# Substitutions in an antibody Fv against P56860

An aspartate on a loop stood out from the otherwise mostly helical site on the target, UniProt P56860. All structures and binding outcomes here came from computation, with nothing measured at the bench.

Target: MMTAEVRTPEQGGGPLTTEPRAPRSAPGHADASAPAFGPETDPRDIIRWALAAHPDLLMPSAFNLNGVVLLDLAAQAGYRGEVVFVDTGYHFPETLATRDRLESRYPELTFVTLNAGASPDDGQTPPDLYASDPDACCAARKVDPLQRYLKEQGPSALLNARSRDQASTRADIPFVEEGGARRRVNPLAHWTREQLEAYAAEHDLPVNPLYFDGFLSIGCWPCTRAVKPGEDARAGRWAGKGKTECGLWQGENKL

Starting Fv: VH: QVQLVQSGAEVKKPGASVKLSCKASGYTFTYYYINWVRQAPGKGLEWIAQINPWGGSTYYNEKFKGRATLTADKSTSTAYMQLSSLRSEDTAVYFCARDRWYFGMDVWGQGTTVTVSS VL: DIVMTQSPSSLSASVGDRVTITCKASQDIKNKVAWYQQKPGKAPKALIYAASSLQSGVPDRFTGSGSGTDFTLTISSLQPEDFADYFCQQYMSYPYTFGGGTKVEIK

Here is the predicted structure of the unmutated complex.
């Protein structure tokens, strides 16, 4: 799971005066405009605003470095909702172990695992859908299960770990994205990889062990390799396939 | 290759302190936790504490909290354990071992024998 | 603290025998179990992590299995170099704890 950013708030002119205690049963709608957030805004302040505006806030996560940092910041900011993970059947064992460690560390959160079903490599289905048609594989095993869940739960906003420093395709991600079925909040939009690493080290966060072997952007094992020195952090994702983003954050898939 | 080399044997009197060292080589020191584990003569293994050299965070077995202090020096790739208020029951071989939590303790030092006797 | 109950405490076996050692955790530890071999006067050597994953350089006659609370180390055909002490260890939660050990002896 990945994040983006939005505008800096004006402190003197734009206090968080919107719905500080809106009940969860309030219609799943955001109140007025987000404050103008900036590069120096503490992500926890963005999260606190999001919680006040969206009591039904949900957090999807794939437990990469960004996601683990966001999870810790969210817990500190008072998030007590669901952390939603899609088990595609192709995650590295290290990723599943990271989920387990996070569950133990944050008993105040509800970890929800969505299962995409049996692996297509059972010898009876067409081999290597991830190789021949990665968009169809991603749609069936990650995008569709998450979208079904989000339709069922109907959250008015998502809390995402995307940052502009992750890849060139994310360079313009705002703190708050409007449009689609729900608002998307990216508290880490302006954080650099160095800031994320420093935070994770200071707080001894459960970082996926593959990160230390050069896996700077970790997805499913058939589509992920370690990056070479000097490469873009996402260069190891879908290498040689022409794909740079998961469909979760594109067009009509933004439910 | 990947190695953890520990300091030499120590003989101490009850009430004294000991500081053991564990020098890492062949890998990036800050990427692995360092655990300290002891084994009394003829006995099993007992986990004492762990340090993450990346940020300096420490975790102690409550049995040793207040007596054991873990530190790490990134510039020399060396982890240390100080154990104070020694008793005869602290007589043991003390091991350091690295781990990256998912993979268990994959590399161990050779051990340091600490003998506490009057 | 999570108690790791390891059995048997000792066993005697001949070269070529299949040997099975068990560990029971006092609570669910998922697959967060490691197995170690220790020879007299030596440091422990890692064999298995994550209940069933073989450490680098360890012969494939060593097999780990189990999840939750019940775990097993099996040596499919005991070799002369396998006579040693064996320990399970949980790393699900602090403090990390070891089983009491199993001495595998010739005979």
């Amino acid at each position: 799971m990945m994040t983006a950013e939005v505008r800096t708030p004006e402190q003197g002119g734009g206090p968080l005066t919107t719905e500080p205690r809106a009940p969860r049963s309030a219609p799943g709608h955001a109140d007025a405009s987000a404050p103008a957030f900036g590069p120096e805004t503490d992500p926890r302040d963005i999260i606190r605003w999001a919680l006040a505006a969206h009591p039904d806030l949900l957090m999807p996560s794939a437990f990469n470095l960004n996601g683990v940092v966001l999870l810790d910041l969210a817990a500190q900011a008072g998030y007590r909702g669901e952390v939603v993970f899609v088990d595609t059947g192709y995650h590295f064992p290290e990723t599943l172990a990271t989920r387990d460690r996070l569950e133990s560390r944050y008993p105040e959160l509800t970890f929800v695992t969505l299962n995409a079903g049996a692996s297509p490599d059972d010898g009876q289905t067409p081999p290597d859908l991830y190789a021949s048609d990665p968009d169809a594989c991603c749609a069936a095993r990650k995008v569709d299960p998450l979208q079904r869940y989000l339709k069922e739960q109907g959250p008015s906003a998502l809390l995402n770990a995307r940052s502009r420093d992750q890849a060139s395709t994310r360079a313009d991600i705002p703190f708050v994205e409007e449009g689609g079925a729900r608002r998307r909040v990216n508290p880490l939009a302006h954080w650099t990889r160095e800031q994320l690493e420093a935070y994770a080290a200071e707080h001894d966060l459960p970082v996926n062990p593959l990160y230390f072997d050069g896996f700077l952007s970790i997805g499913c094992w058939p589509c992920t390799r370690a990056v070479k020195p000097g490469e873009d952090a996402r260069a190891g994702r879908w290498a040689g396939k022409g794909k740079t983003e998961c469909g979760l954050w594109q067009g009509e898939n933004k439910l | 290759q990947v190695q953890l080399v520990q300091s030499g044997a120590e003989v101490k009197k009850p009430g004294a302190s000991v500081k053991l060292s564990c020098k890492a080589s062949g890998y990036t020191f800050t990427y692995y936790y360092i655990n300290w584990v002891r084994q009394a003569p003829g006995k099993g293994l007992e986990w004492i504490a762990q340090i993450n050299p990346w940020g300096g965070s420490t975790y102690y077995n409550e049995k040793f909290k207040g007596r054991a202090t873990l530190t790490a020096d990134k510039s020399t790739s060396t982890a240390y354990m100080q154990l104070s208020s020694l008793r005869s029951e602290d007589t043991a071989v003390y091991f350091c071992a690295r781990d990256r939590w998912y993979f268990g303790m994959d590399v161990w030092g050779q051990g340091t024998t600490v003998t506490v006797s009057s | 603290d999570i108690v790791m109950t390891q059995s048997p405490s000792s066993l005697s076996a001949s070269v070529g025998d299949r040997v099975t050692i068990t560990c029971k955790a006092s609570q669910d530890i998922k697959n967060k179990v490691a197995w170690y071999q220790q020879k007299p006067g030596k440091a422990p050597k890692a064999l298995i992590y994550a209940a069933s994953s073989l450490q680098s350089g360890v012969p494939d006659r060593f097999t780990g299995s189990g999840s939750g609370t019940d775990f097993t180390l099996t040596i499919s055909s005991l070799q002369p170099e396998d006579f040693a002490d064996y320990f399970c260890q949980q790393y699900m939660s602090y403090p990390y704890t070891f089983g009491g050990g199993t001495k595998v002896e010739i005979k």

Numbering is sequential along each chain, not by an antibody scheme. Binder residues are labelled heavy or light, and the parent is the best design going into each round.

## Round 1: heavy Tyr31

Swapping in glutamate in place of heavy Tyr31 left a far weaker predicted binder. The CDR-H1 tyrosine had rested against target Phe212, whereas the variant could not be placed reliably. A carboxylate was probably a poor partner for that ring.

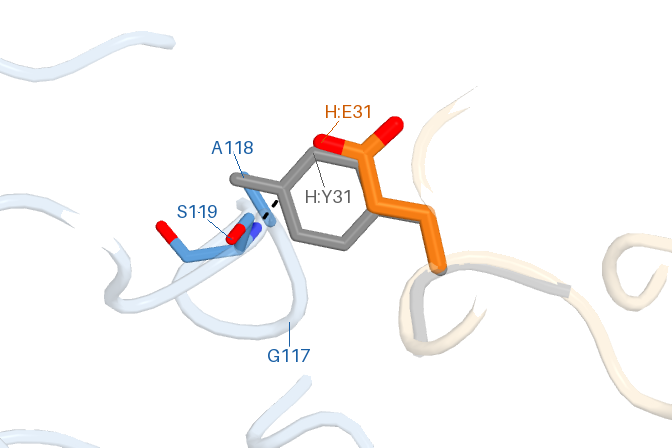
Glutamate (orange) in place of heavy Tyr31 (gray), with target Gly117, Ala118 and Ser119 (blue). In every panel, a dashed line is a polar contact in that particular model; only those that persist from model to model count as bonds in the text.

## Round 2: heavy Trp101

With glutamate in place of heavy Trp101, the predicted grip was about the same. The CDR-H3 tryptophan had lain against target Ala97, Thr98, Arg101 and Pro209. Glutamate instead touched target Lys151 and Ala181 and formed a salt bridge with Arg182. The pose had changed, so the tie did not show that glutamate suited the original spot. The parent stayed.

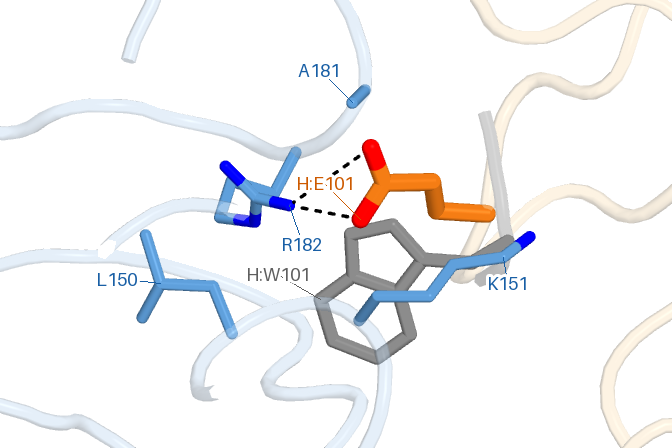
Glutamate in place of heavy Trp101, with target Lys151, Ala181 and Arg182.

## Round 3: heavy Trp101

Tyrosine in place of heavy Trp101 seemed highly unfavorable to predicted binding. No dependable pose emerged. Perhaps a single ring could not span target Ala97, Arg101 and Pro209 as the indole had.

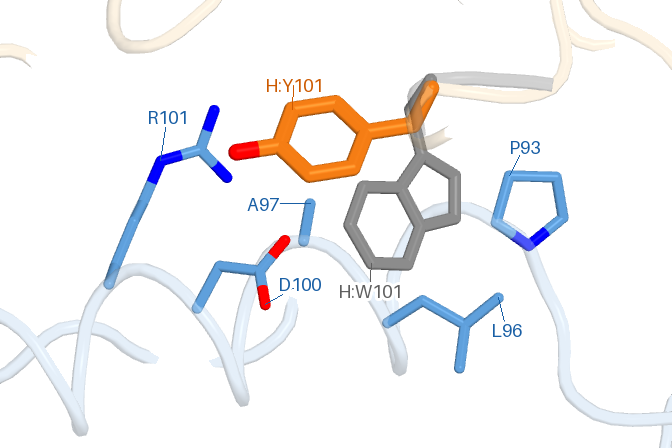
Tyrosine in place of heavy Trp101, with target Ala97, Asp100 and Arg101.

## Round 4: heavy Trp101

Methionine in place of heavy Trp101 made the Fv a much weaker predicted binder. Its placement was uncertain, suggesting that a flexible hydrophobic chain could not stand in for a broad, rigid ring.

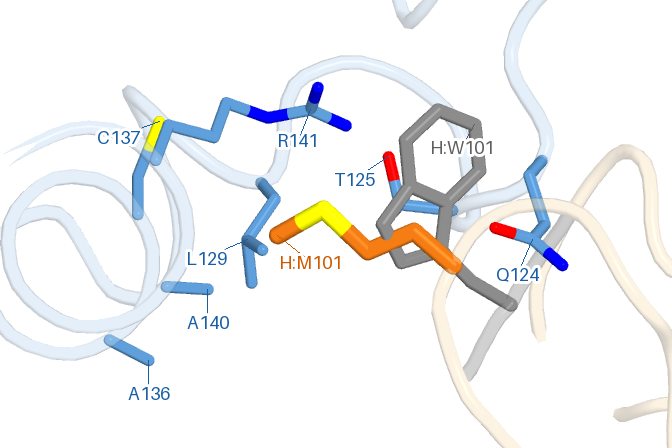
Methionine in place of heavy Trp101, with target Leu129, Ala136 and Arg141.

## Round 5: heavy Asn52

With glutamine in place of heavy Asn52, the modelled grip was far looser. The CDR-H2 asparagine had hydrogen-bonded to target Asp204, the loop aspartate, while the variant had no trustworthy pose. Both side chains end in an amide, so the extra length was the likely problem.

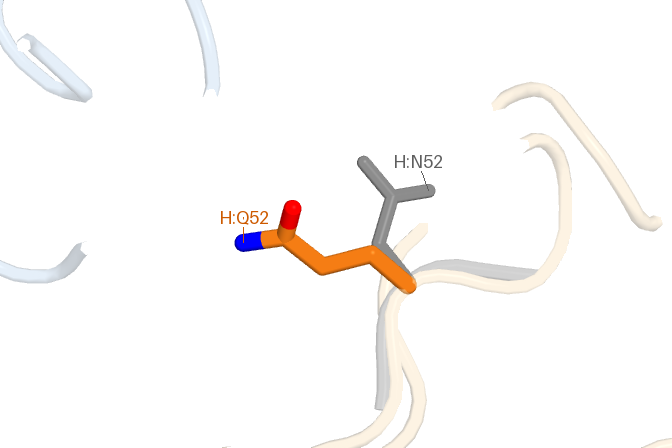
Glutamine in place of heavy Asn52, with no target residue near enough to draw.

## Round 6: light Met92

Tryptophan in place of light Met92 appeared favorable to predicted binding. The CDR-L3 methionine had only grazed target Ser104, but tryptophan lay against both Ser104 and Asp100. Its wide face plausibly covered these neighboring helical turns better. This variant became the parent.

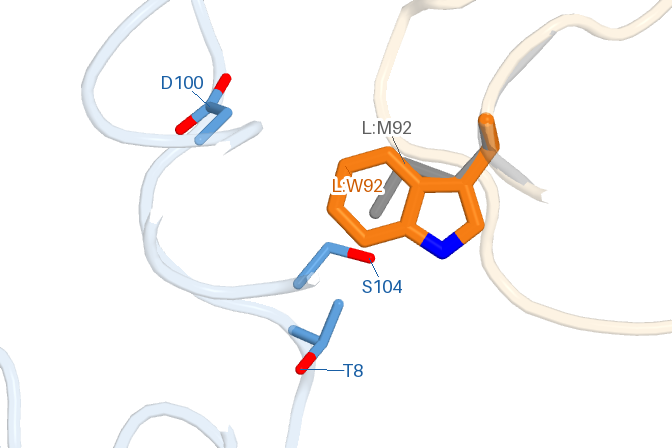
Tryptophan in place of light Met92, with target Thr8, Asp100 and Ser104.

## Round 7: heavy Gln50 and light Tyr96

Lysine in place of heavy Gln50, with tryptophan in place of light Tyr96, left a far weaker predicted binder. The CDR-H2 glutamine had made no consistent contact, and the CDR-L3 tyrosine had just brushed target Arg101. The variant's pose was unreliable, and the contacts did not explain the drop. Neither substitution could be singled out, and neither was kept.

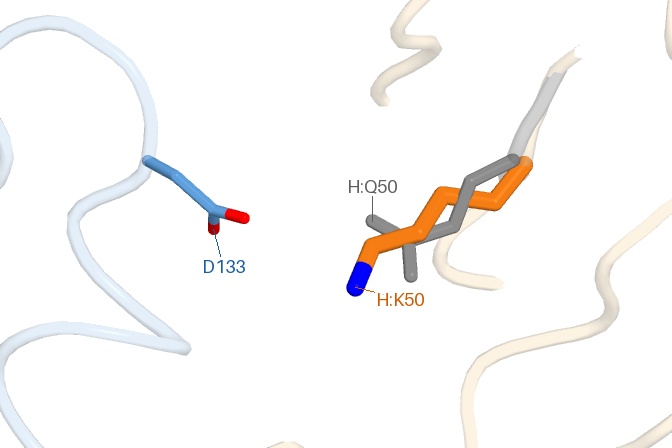
Lysine in place of heavy Gln50, with target Asp133.

## Round 8: heavy Trp101

With threonine in place of heavy Trp101, the computed grip was much looser. The Fv found no convincing position. A short, branched side chain presumably could not cover the surface around target Ala97 and Arg101 as tryptophan had.

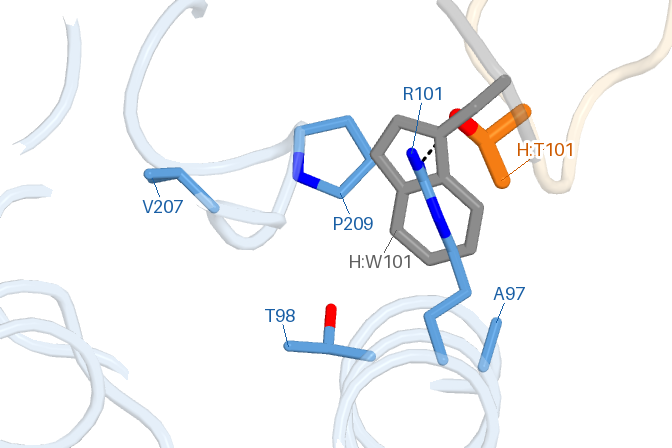
Threonine in place of heavy Trp101, with target Ala97, Arg101 and Pro209.

## Round 9: heavy Gln50 and light Lys32

Arginine in place of heavy Gln50, with tyrosine in place of light Lys32, seemed highly favorable to predicted binding. Where glutamine had lacked a steady partner, arginine formed a salt bridge with target Asp204. In CDR-L1, tyrosine traded lysine's salt bridge to target Asp100 for a hydrogen bond and lay against both Asp100 and Ala97.

Elsewhere, light Lys30 gained a contact with target Asp100, and heavy Tyr59 lost its hydrogen bond to target Asp204. Charge pairing and ring packing may both have helped, but their shares could not be separated. Both substitutions entered the parent.

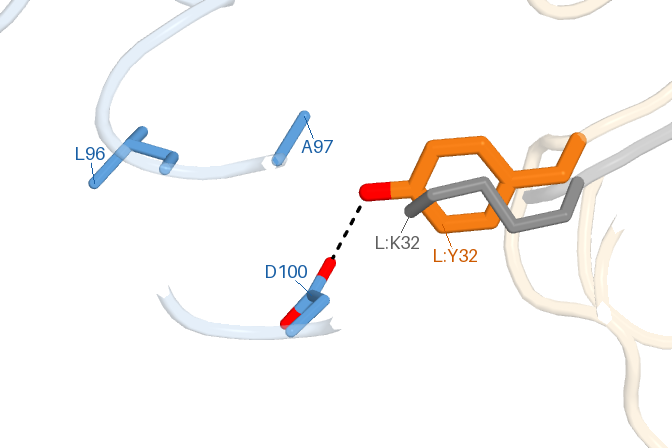
Tyrosine in place of light Lys32, with target Leu96, Ala97 and Asp100.

## Round 10: heavy Gly55

Putting tyrosine in place of heavy Gly55 gave a far weaker predicted binder. The glycine had scarcely reached target Ala201, and the variant could not be positioned with confidence. The ring may have crowded the site, or CDR-H2 may have needed glycine's backbone freedom.

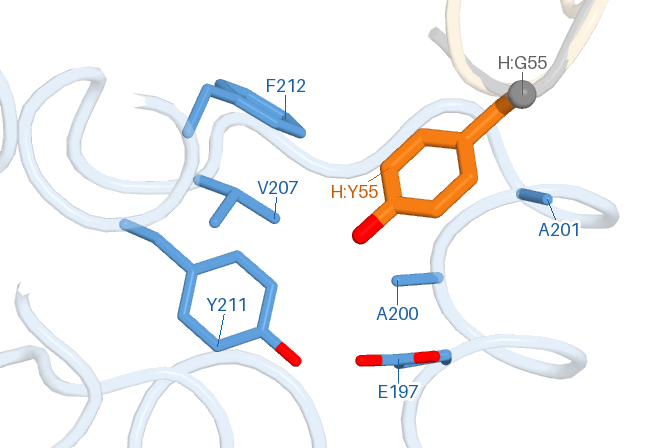
Tyrosine in place of heavy Gly55, with target Glu197, Ala201 and Phe212.

## Round 11: heavy Phe103

With histidine in place of heavy Phe103, the expected grip was hardly tighter or looser. The CDR-H3 phenylalanine had contacted target Glu94 and Pro209. Histidine kept the Glu94 contact and added a hydrogen bond there, but lost Pro209, possibly an even trade. Light Ala51 also met target Met2, and light Lys30 touched the like-charged target Arg7. The parent was unchanged.

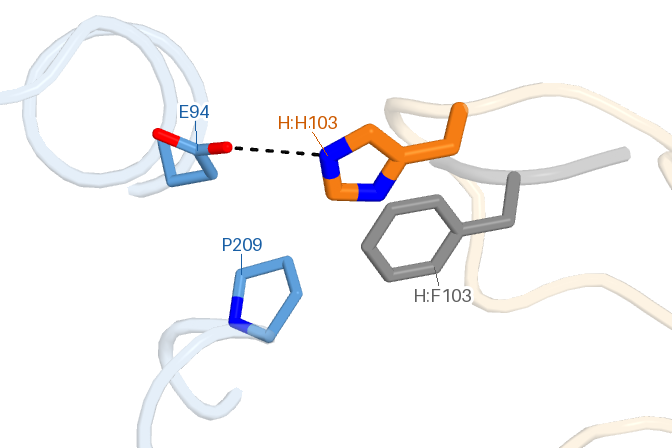
Histidine in place of heavy Phe103, with target Glu94 and Pro209.

## Round 12: heavy Phe103

Tyrosine in place of heavy Phe103 looked favorable to modelled binding. It preserved phenylalanine's packing against target Glu94 and Pro209 while adding a hydrogen bond to Glu94. It apparently supplied the polar contact histidine had offered without sacrificing the proline. This substitution was carried forward.

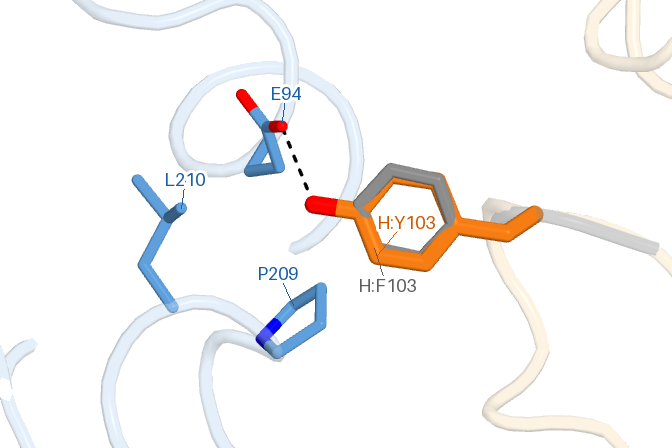
Tyrosine in place of heavy Phe103, with target Glu94, Pro209 and Leu210.

## Round 13: heavy Arg50 and light Lys30

Asparagine in place of heavy Arg50, with tyrosine in place of light Lys30, left a much weaker predicted binder. Arginine had paired with target Asp204, and the CDR-L1 lysine had leaned on target Asp100. No reliable pose remained. Losing the salt bridge was a plausible cause, though either substitution could have been responsible. Both were dropped.

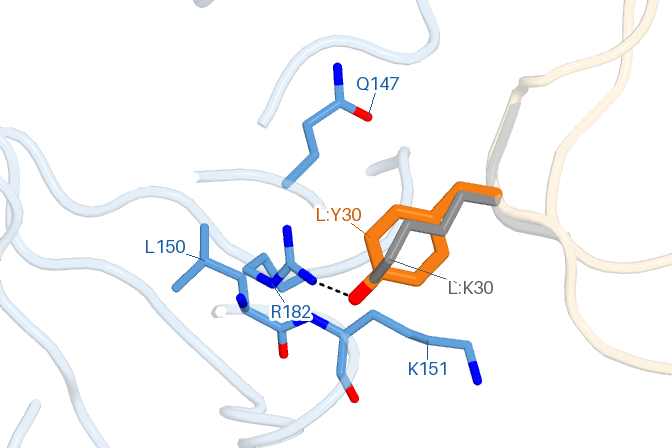
Tyrosine in place of light Lys30, with target Gln147, Lys151 and Arg182.

## Round 14: heavy Arg100

With methionine in place of heavy Arg100, the predicted grip was roughly unchanged. Methionine kept this CDR-H3 position's packing against target Pro209 and Phe212, but lost the salt bridge to Asp213 and the hydrogen bond to the Pro209 backbone.

Heavy Tyr33 gained packing against target Arg101, as did heavy Trp101 against target Thr98, while heavy Arg50 came near the like charge of target Arg101. Packing may have mattered more than charge here, or these shifts may have compensated. The parent kept its arginine.

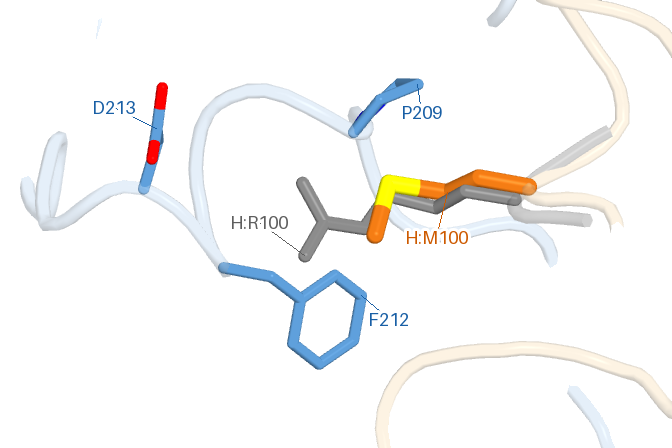
Methionine in place of heavy Arg100, with target Pro209, Phe212 and Asp213.

## What the predictions favored

The best design was the round 12 variant, predicted to bind far better than the start. It carried heavy Arg50 and Tyr103 with light Tyr32 and Trp92.

Final Fv: VH: QVQLVQSGAEVKKPGASVKLSCKASGYTFTYYYINWVRQAPGKGLEWIARINPWGGSTYYNEKFKGRATLTADKSTSTAYMQLSSLRSEDTAVYFCARDRWYYGMDVWGQGTTVTVSS VL: DIVMTQSPSSLSASVGDRVTITCKASQDIKNYVAWYQQKPGKAPKALIYAASSLQSGVPDRFTGSGSGTDFTLTISSLQPEDFADYFCQQYWSYPYTFGGGTKVEIK

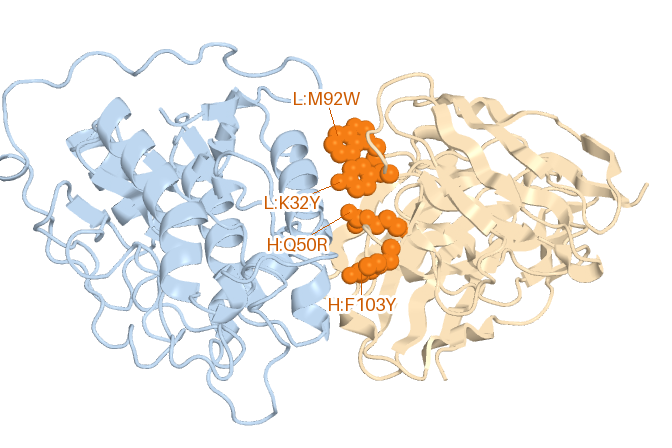
The final complex, with the target pale blue, the binder pale orange and side chains that differ from the start as orange spheres.

Around target Asp204, the predictions favored hydrogen-bond donors and a positive charge, supplied by heavy Tyr33, Asn52, Ser57 and Arg50. Along the target helix from Pro93 to Ser104, they favored broad aromatics: heavy Trp101 and Tyr102, light Trp92, and tyrosines able to bond to carboxylates at heavy 103 and light 32. Heavy Arg50 and light Tyr32 were supported only as a pair.

Target Phe212 was covered by heavy Tyr31, Trp54 and a long side chain at heavy 100, where arginine and methionine served about equally.

The predictions argued against glutamate at heavy 31, a longer amide at heavy 52 and a bulky ring at heavy 55. They also disfavored shrinking heavy Trp101, whose only replacement to hold level did so in a different pose.